Scientist: The target is the RiboL-PSP-HEPN domain-containing protein from Symbiobacterium thermophilum, possibly just one domain of it.

Target sequence: MEACKRDHLRKLWLRAAVPILYAHWEGYIKLAAQAYLAYVASKGLRYCDLQFNFVAVARLGDIQQAARTKQAEKHVQLVESFIRFDTEQARIPTEGIIDTASNLNSEVLSNVLCTIGLPYDEYWRAKAVKIDRSLLGLRNGIAHGERREVTLDEYRELHELVIDCLEYMKRMVEAYCENRWYLRGSALDKRMA

Starting nanobody, numbered sequentially along the chain: EVQLAESGGGLVEPGGSLRLSCAASGRTSNIYQMGWGRQAPGKQRELVATISDSGRTDYVDSVKGRFTISRDNAKNTVYLQMNSLKPEDTAVYYCNAISFSYTYGTESSWGQGTQVTVSS

Co-folded model of the target and the binder:
């Protein structure tokens, strides 16, 4: 029957569409975060002028090396290097820094935002349940072979959630670039100096 | 900075309706999202309805189908139409705005709140 074939194809398409929507969600967030990090890295700014997240990113290897030893000398050397290099041009790595873990839930998102110095604010907190339960819950259930039909209304709601979140991420990045809130002392300062 | 002024709270019987209003003033051009949160005694404040500057709405499950958020762009005003009210909807309702300011980065602004009481 033509009607039965169309209904079967629609159900199959909707079930396939959720992982594709998730891939767009993860891909866009990763791309936007990478682009912002690269933008800040290209500015040639000194460590002392940058928000602390960028200093942490630039020194992550040194931090990890110092954490692997109990030798006080290595810990002293780490602290000295932070102080001594404060006025030098920052060398911010951009490759391999943004990690969405192939599971971009609200906790992973919070860490991505922190890495690039964007706030995990009330907007993201209000979306956390739907991101974790609806978007990732459906994607994970489908990936595990669960027999779950996805209705058109469910997909439309999920699509609206993702589009809204991606637009907000875009607006955050644009605002931080325009207002130079990657600089220390400006982004969260309540008064002009 | 954004200032928010709520109105429309009151006492209503179960099954009744109320319409809350929130007027935004100040630096309203930087508002990305407006919404309504509520706080019952002894509970944490929770956002229950939001509307973006492009008109996209979102609701928590407990109010979906009963509450409708809308905005009047000309007046910088958001409304919350609350239908089929239940005693568990009793709370102080706060208007919320998320904005970007020239000085402070992202900013979440809250009004002073308006009491909604659904009497049994």
């Amino acid at each position: 029957m033509e009607a039965c074939k169309r209904d079967h194809l629609r159900k199959l398409w909707l079930r396939a569409a959720v992982p594709i929507l998730y891939a767009h969600w993860e891909g866009y967030i990763k791309l936007a975060a990478q682009a912002y990090l690269a933008y800040v890295a290209s500015k040639g700014l000194r460590y002392c002028d940058l928000q602390f997240n960028f200093v942490a990113v630039a020194r992550l290897g040194d931090i990890q090396q110092a954490a692997r030893t109990k030798q006080a000398e290595k810990h002293v050397q780490l602290v000295e290097s932070f102080i001594r290099f404060d006025t030098e041009q920052a060398r911010i790595p951009t490759e391999g820094i943004i990690d969405t873990a192939s599971n971009l839930n609200s906790e992973v998102l919070s860490n991505v935002l922190c890495t690039i110095g964007l706030p995990y604010d009330e907007y993201w907190r209000a979306k956390a349940v739907k991101i974790d339960r609806s978007l990732l819950g459906l994607r994970n259930g489908i990936a595990h072979g669960e027999r779950r039909e996805v209705t058109l209304d469910e997909y439309r709601e999920l699509h609206e959630l993702v589009i809204d979140c991606l637009e907000y991420m875009k607006r955050m990045v644009e605002a931080y670039c325009e207002n130079r809130w990657y600089l220390r002392g400006s982004a969260l300062d309540k008064r002009m100096a | 900075e954004v200032q928010l002024a709520e109105s429309g709270g009151g006492l209503v019987e179960p099954g009744g309706s109320l319409r809350l209003s929130c007027a935004a003033s100040g630096r309203t051009s930087n508002i990305y999202q407006m919404g309504w949160g509520r706080q019952a005694p002894g509970k944490q404040r929770e956002l229950v309805a939001t509307i973006s500057d492009s008109g996209r709405t979102d609701y928590v499950d407990s109010v979906k189908g009963r509450f409708t958020i809308s905005r009047d762009n000309a007046k910088n005003t958001v409304y919350l139409q609350m239908n089929s009210l239940k005693p568990e909807d009793t709370a102080v309702y706060y208007c919320n705005a998320i904005s970007f300011s020239y000085t402070y980065g992202t900013e979440s602004s809250w009004g002073q709140g308006t009491q909604v009481t659904v009497s049994s």

Colleague: All structures and binding effects here are model predictions, so experiments might show something different.

Scientist: The first round is T106P, in the binder's CDR3. What happens?

Colleague: Computed binding is essentially unchanged. The threonine rests against the target's P119, whereas proline lies against Y176 and makes a backbone hydrogen bond to R191. The binder's T50 also gains a hydrogen bond to target K127. The changes seem to balance out, and the starting design remains the running best.

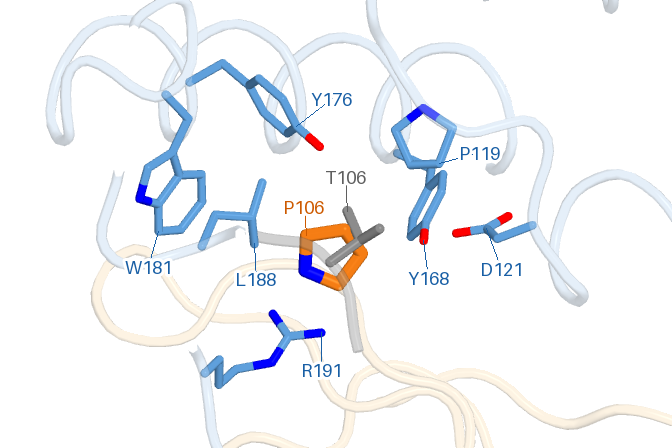
T106P, with the old side chain in gray, the new one in orange and target residues, including P119, Y176 and R191, in blue. Throughout, dashed lines are the polar contacts of just the one model drawn; the text goes by what most predictions agree on, which may be fewer bonds.

Scientist: What about F100V, in the same loop?

Colleague: It is predicted to impair binding severely. The phenylalanine sits against the target's Y168, R171, M172, A175 and W181, a largely nonpolar patch. The variant has no reliable pose, but valine is probably too short to cover that surface.

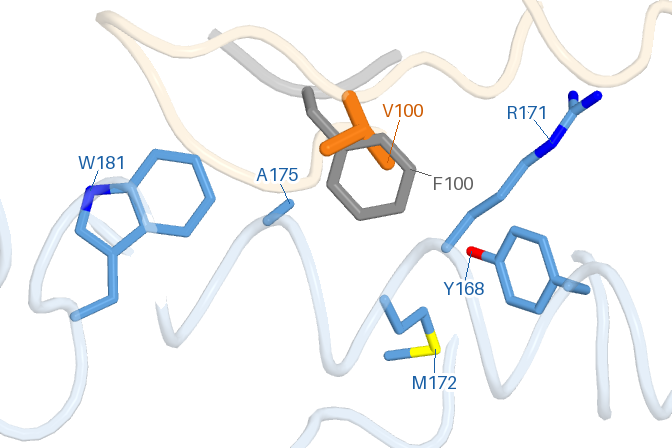
F100V beside target Y168, R171, M172, A175 and W181.

Scientist: And S108N, further along CDR3?

Colleague: That ranks lower. Serine fits against the target's E122, and a bulkier amide may crowd the spot, though the variant's placement is too uncertain to tell.

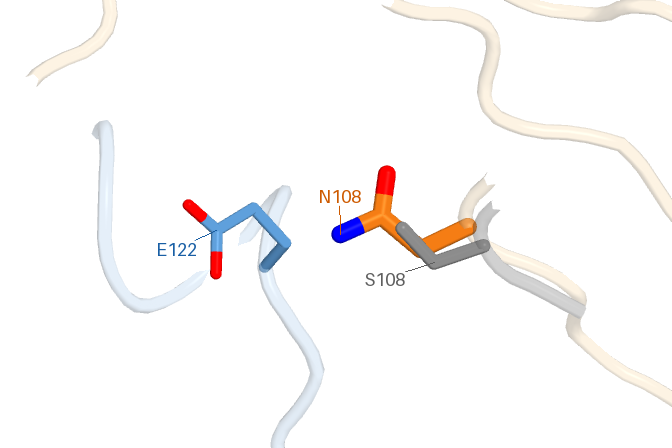
S108N near target E122.

Scientist: How do Y32H in CDR1 and G105Y and S108T in CDR3 fare together?

Colleague: Computed binding drops sharply. Beforehand, the binder's Y32 lies against target Y168 and R171, G105 grazes Y176 and W181, and S108 meets E122. With three substitutions and no dependable pose, I can't single out a cause.

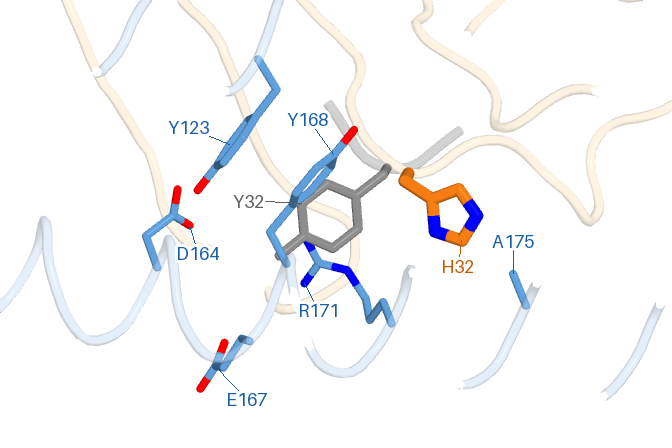
Y32H amid target residues including Y123, D164, Y168 and R171.

Scientist: What does Y102P do in CDR3?

Colleague: It is predicted to improve binding greatly, and becomes the running best. Tyrosine only brushes the target's W181, and proline only brushes N179, W181 and A187, so contacts don't explain the gain. Proline restricts the backbone and may hold the loop in a favorable shape.

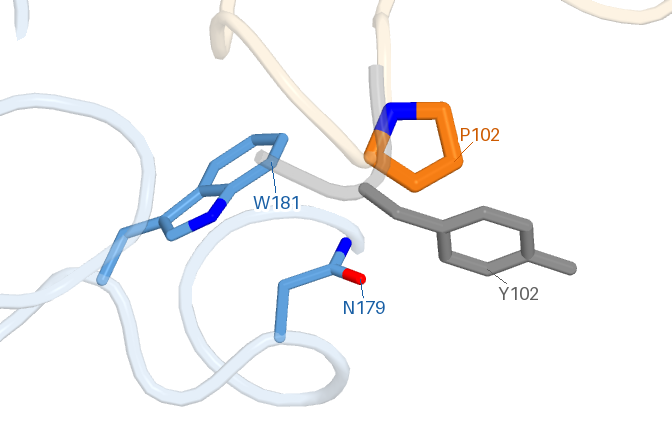
Y102P near target N179 and W181.

Scientist: With P102 in place, what about R56N in CDR2?

Colleague: It is expected to hurt. Arginine lies along the target's D164 and forms a salt bridge with it, while asparagine hardly reaches E160 or D164. This acidic stretch of helix seems to suit a long, positive side chain, and R56 stays.

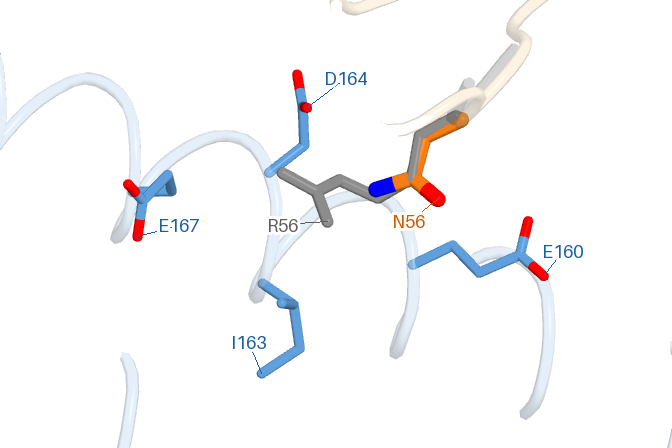
R56N facing target E160, I163, D164 and E167.

Scientist: Suppose Y32V is combined with T103D and T106P in CDR3.

Colleague: Computed binding goes up, and all three join the running best. Valine keeps the contacts with target Y168 and R171 but gives up tyrosine's hydrogen bonds to D164 and its contacts with Y123 and E167. The binder's S52 now hydrogen-bonds to D164, its R56 switches its salt bridge from D164 to E167, and its T50 bonds to K127.

Position 103 just grazes target A187 either way. P106 replaces glancing contacts with packing against target Y176, W181 and L188, plus a backbone hydrogen bond to R191. Still, T106P alone was neutral in the starting design, so no single substitution can take the credit.

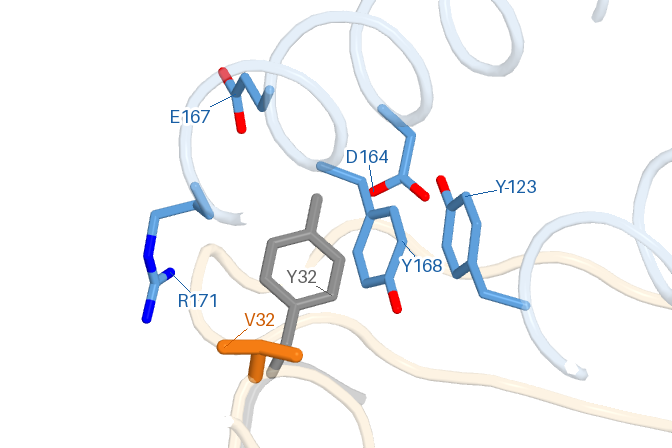
Y32V beside target Y123, D164, E167, Y168 and R171.

Scientist: What if S54G, in CDR2, comes with the reversions P102Y and P106T?

Colleague: That ranks far lower, and no trustworthy pose emerges. It removes the serine that hydrogen-bonds to target E167 along with both prolines. Losing P102 is a plausible contributor given its earlier effect, but this round doesn't isolate it.

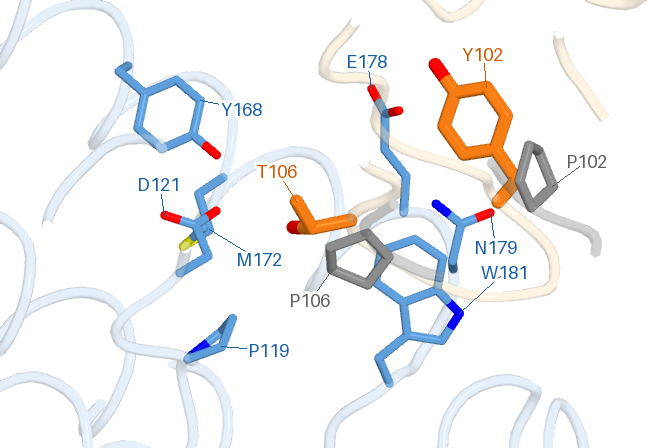
P106T and P102Y laid onto the earlier design's pose, near target residues including P119, Y168, N179 and W181.

Scientist: Returning to the running best, how does F100E do?

Colleague: It is expected to hurt badly. The ring covers the target's Y168, R171, M172 and A175. Glutamate might in principle pair with R171, but no convincing pose appears, and burying a charge against the rest of that patch is probably costly.

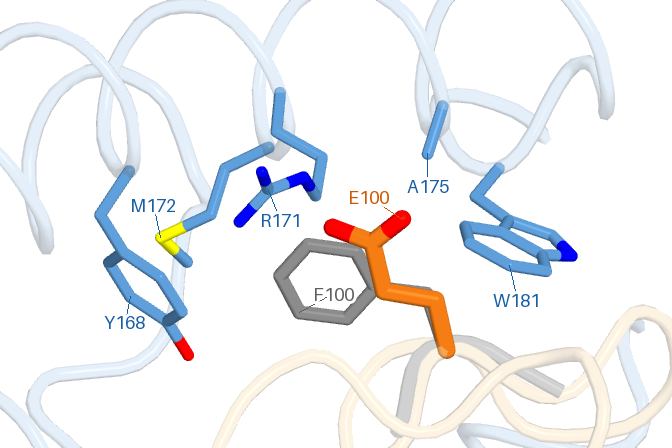
F100E with target Y168, R171, M172, A175 and W181.

Scientist: And the uncharged counterpart, F100Q?

Colleague: Computed binding again falls steeply. Glutamine keeps the contact with target R171 but loses those with Y168, M172 and A175. Removing the charge isn't enough, which suggests that the site needs a nonpolar group.

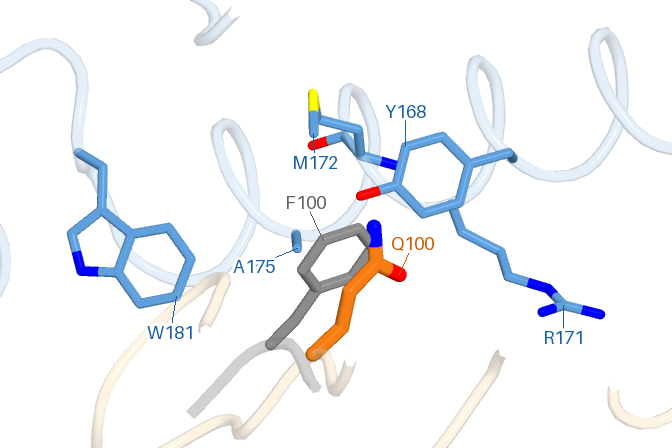
F100Q with target Y168, R171, M172, A175 and W181.

Scientist: What comes of D53E in CDR2, together with F100Y and G105H?

Colleague: The trio is predicted to impair binding heavily. It lengthens the acid that pairs with target R171, adds a hydroxyl to the ring on the nonpolar patch, and puts bulk where glycine skims target W181, A187 and R191. Any of these could disturb the fit, and the variant can't be placed with confidence.

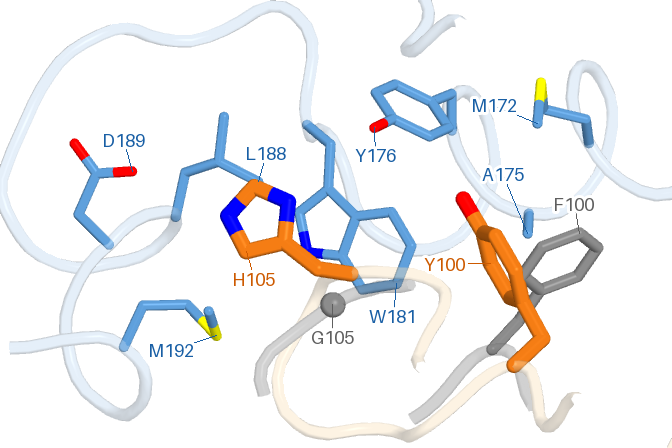
F100Y and G105H near target residues including M172, A175, Y176, W181 and L188.

Scientist: How about S101G, in CDR3?

Colleague: It ranks lower. Both residues scarcely touch the target's W181. Elsewhere, the binder's I98 gains contact with target E122 while its S108 loses a hydrogen bond to the same residue. Glycine may loosen the loop, though that is only an inference.

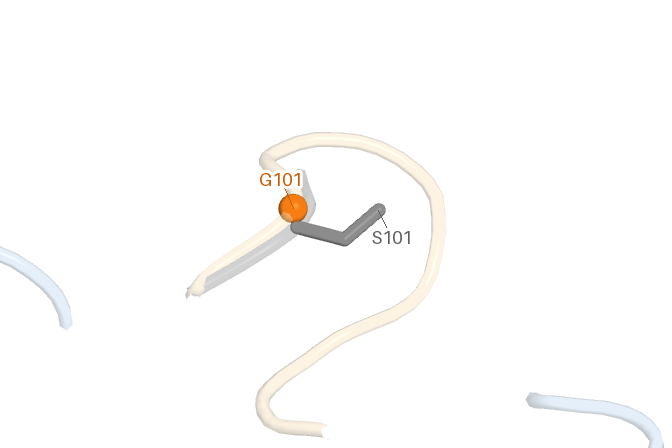
S101G, with no target residue close enough to be drawn.

Scientist: What is the effect of D58F, in CDR2?

Colleague: It is expected to help, and it enters the running best. Aspartate forms salt bridges with the target's K127 and K130. Phenylalanine instead lies against both lysines, A126 and L161, which makes chemical sense because lysine has a long hydrocarbon stem.

The charged tips find other partners: the binder's Q33 hydrogen-bonds to K127, and its D61 forms a salt bridge with K130. Its K64 also settles against target E157, while its Y59 loses a backbone hydrogen bond to K130. The likely gain is nonpolar packing with the lysines still paired.

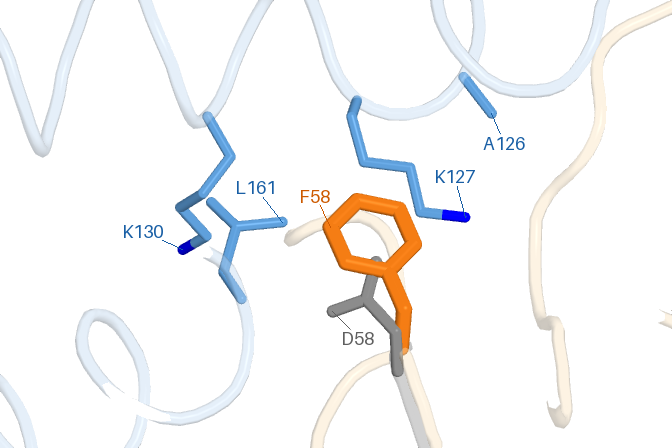
D58F against target A126, K127, K130 and L161.

Scientist: And another aromatic in CDR2, T50W?

Colleague: Computed binding goes down. Threonine's hydrogen bond to target K127 gives way to tryptophan packing against A126 and K127. The binder's F58 leaves A126, K127 and K130 for E160 and D164, so the two rings appear to compete for one surface. A regained salt bridge from binder R56 to D164 doesn't make up for it.

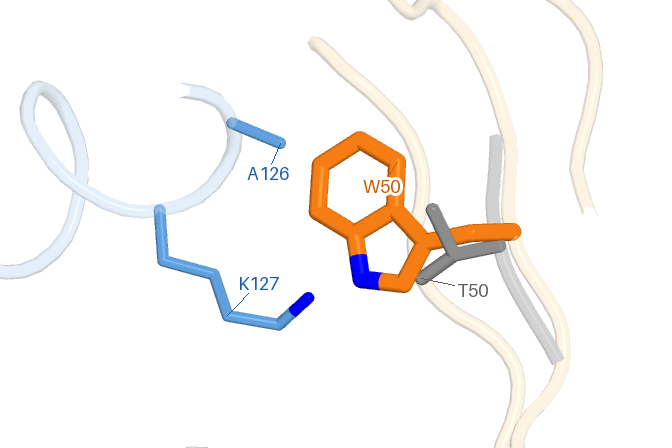
T50W beside target A126 and K127.

Scientist: What happens with F58N, I98F and F100L together?

Colleague: They rank much lower. N58 makes only faint contact with target K127, L161 and D164, in place of the ring's packing. In CDR3, F98 keeps target E122 and Y123, and L100 keeps R171, M172 and A175, but both lose Y168. The binder's L47 and P106 shed contacts too. Despite new hydrogen bonds from its S54 and Y59, packing thins in several places, so the blame can't be assigned.

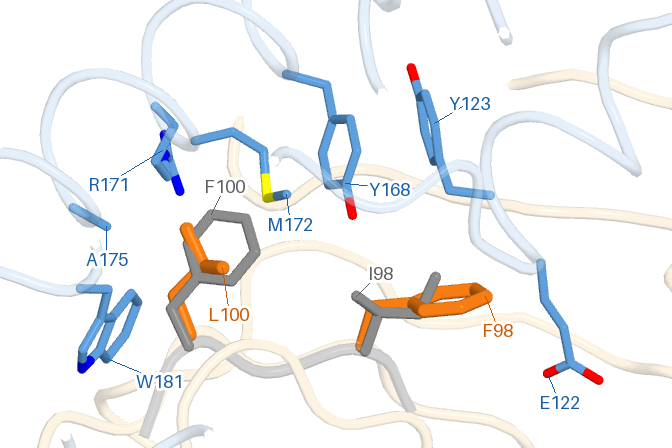
F100L and I98F near target residues including E122, Y123, Y168, R171 and M172.

Scientist: How does D53L fare by itself?

Colleague: It ranks about level with the running best, which keeps D53. The salt bridge to target R171 disappears, and leucine makes only passing contact there. That ion pair apparently contributes little overall, perhaps because water competes for both charges.

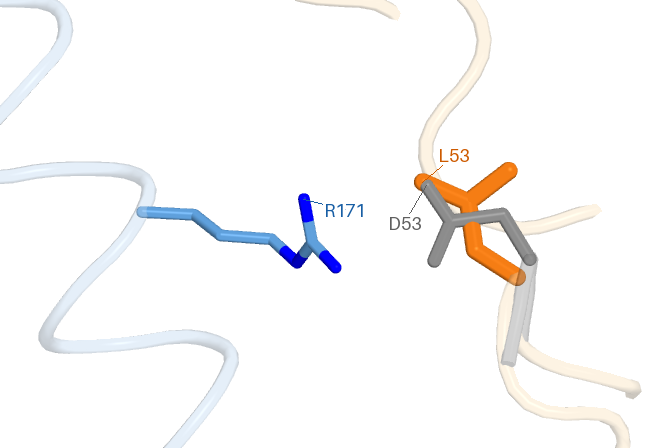
D53L near target R171.

Scientist: And D53V with I98Y and G105Q?

Colleague: Computed binding goes down a long way, leaving no credible pose. Since the binder's D53 seems dispensable, suspicion leans toward CDR3. Tyrosine may crowd the spot where isoleucine meets target E122, Y123 and Y168, or glutamine may not fit near W181 and A187. Valine at 53 isn't cleared, though.

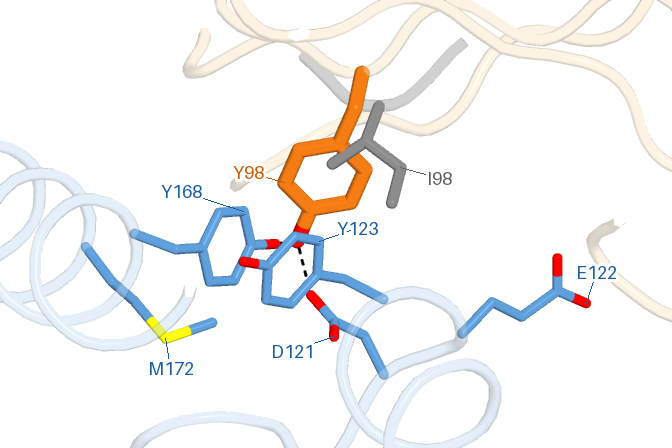
I98Y among target D121, E122, Y123, Y168 and M172.

Scientist: What about F100L alone?

Colleague: It is predicted to leave binding about the same, so F100 stays. Leucine holds on to target R171 and M172 but loses Y168 and A175, while the binder's P106 gains contact with M172. A nonpolar side chain that reaches further than valine seems sufficient, even without a ring. This also points to F58N, I98F or the combination as the source of the earlier drop.

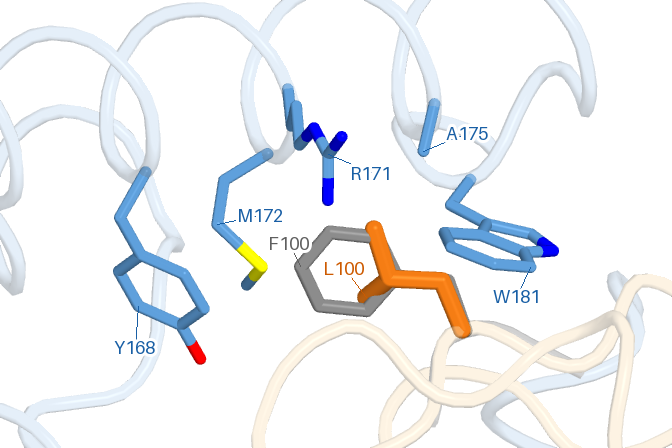
F100L with target Y168, R171, M172, A175 and W181.

Scientist: Which design comes out best overall?

Colleague: The one carrying Y32V, D58F, Y102P, T103D and T106P. It ranks far higher than the start, and its interface is predicted with confidence.

Its sequence: EVQLAESGGGLVEPGGSLRLSCAASGRTSNIVQMGWGRQAPGKQRELVATISDSGRTFYVDSVKGRFTISRDNAKNTVYLQMNSLKPEDTAVYYCNAISFSPDYGPESSWGQGTQVTVSS

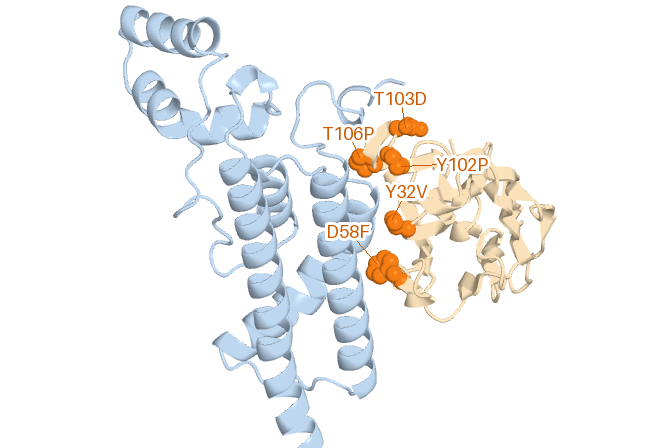
The whole final complex, with the target pale blue, the binder pale orange and side chains that differ from the start as orange spheres.

Scientist: So what does this target want from a binder?

Colleague: The predictions favor nonpolar packing in two areas. One centers on target Y168, R171, M172 and A175, and takes phenylalanine or leucine at binder position 100. The binder's V32 and I98 flank it, and its P106 lies on target Y176, W181 and L188, though their individual benefits are unproven. The other, formed by target A126, K127, K130 and L161, prefers phenylalanine to aspartate at binder position 58, with the binder's Q33, T50 and D61 pairing with the lysine tips.

They also favor arginine at binder position 56, facing the target's acidic E160, D164 and E167, and proline at 102, probably for loop shape. The salt bridge from binder position 53 looks optional.

On the binder, the predictions argue against valine, glutamate or glutamine at 100, tryptophan at 50 beside F58, glycine at 101, and asparagine at 56 or 108. Larger residues at 98 and 105 also warrant caution, although they appear only in combinations.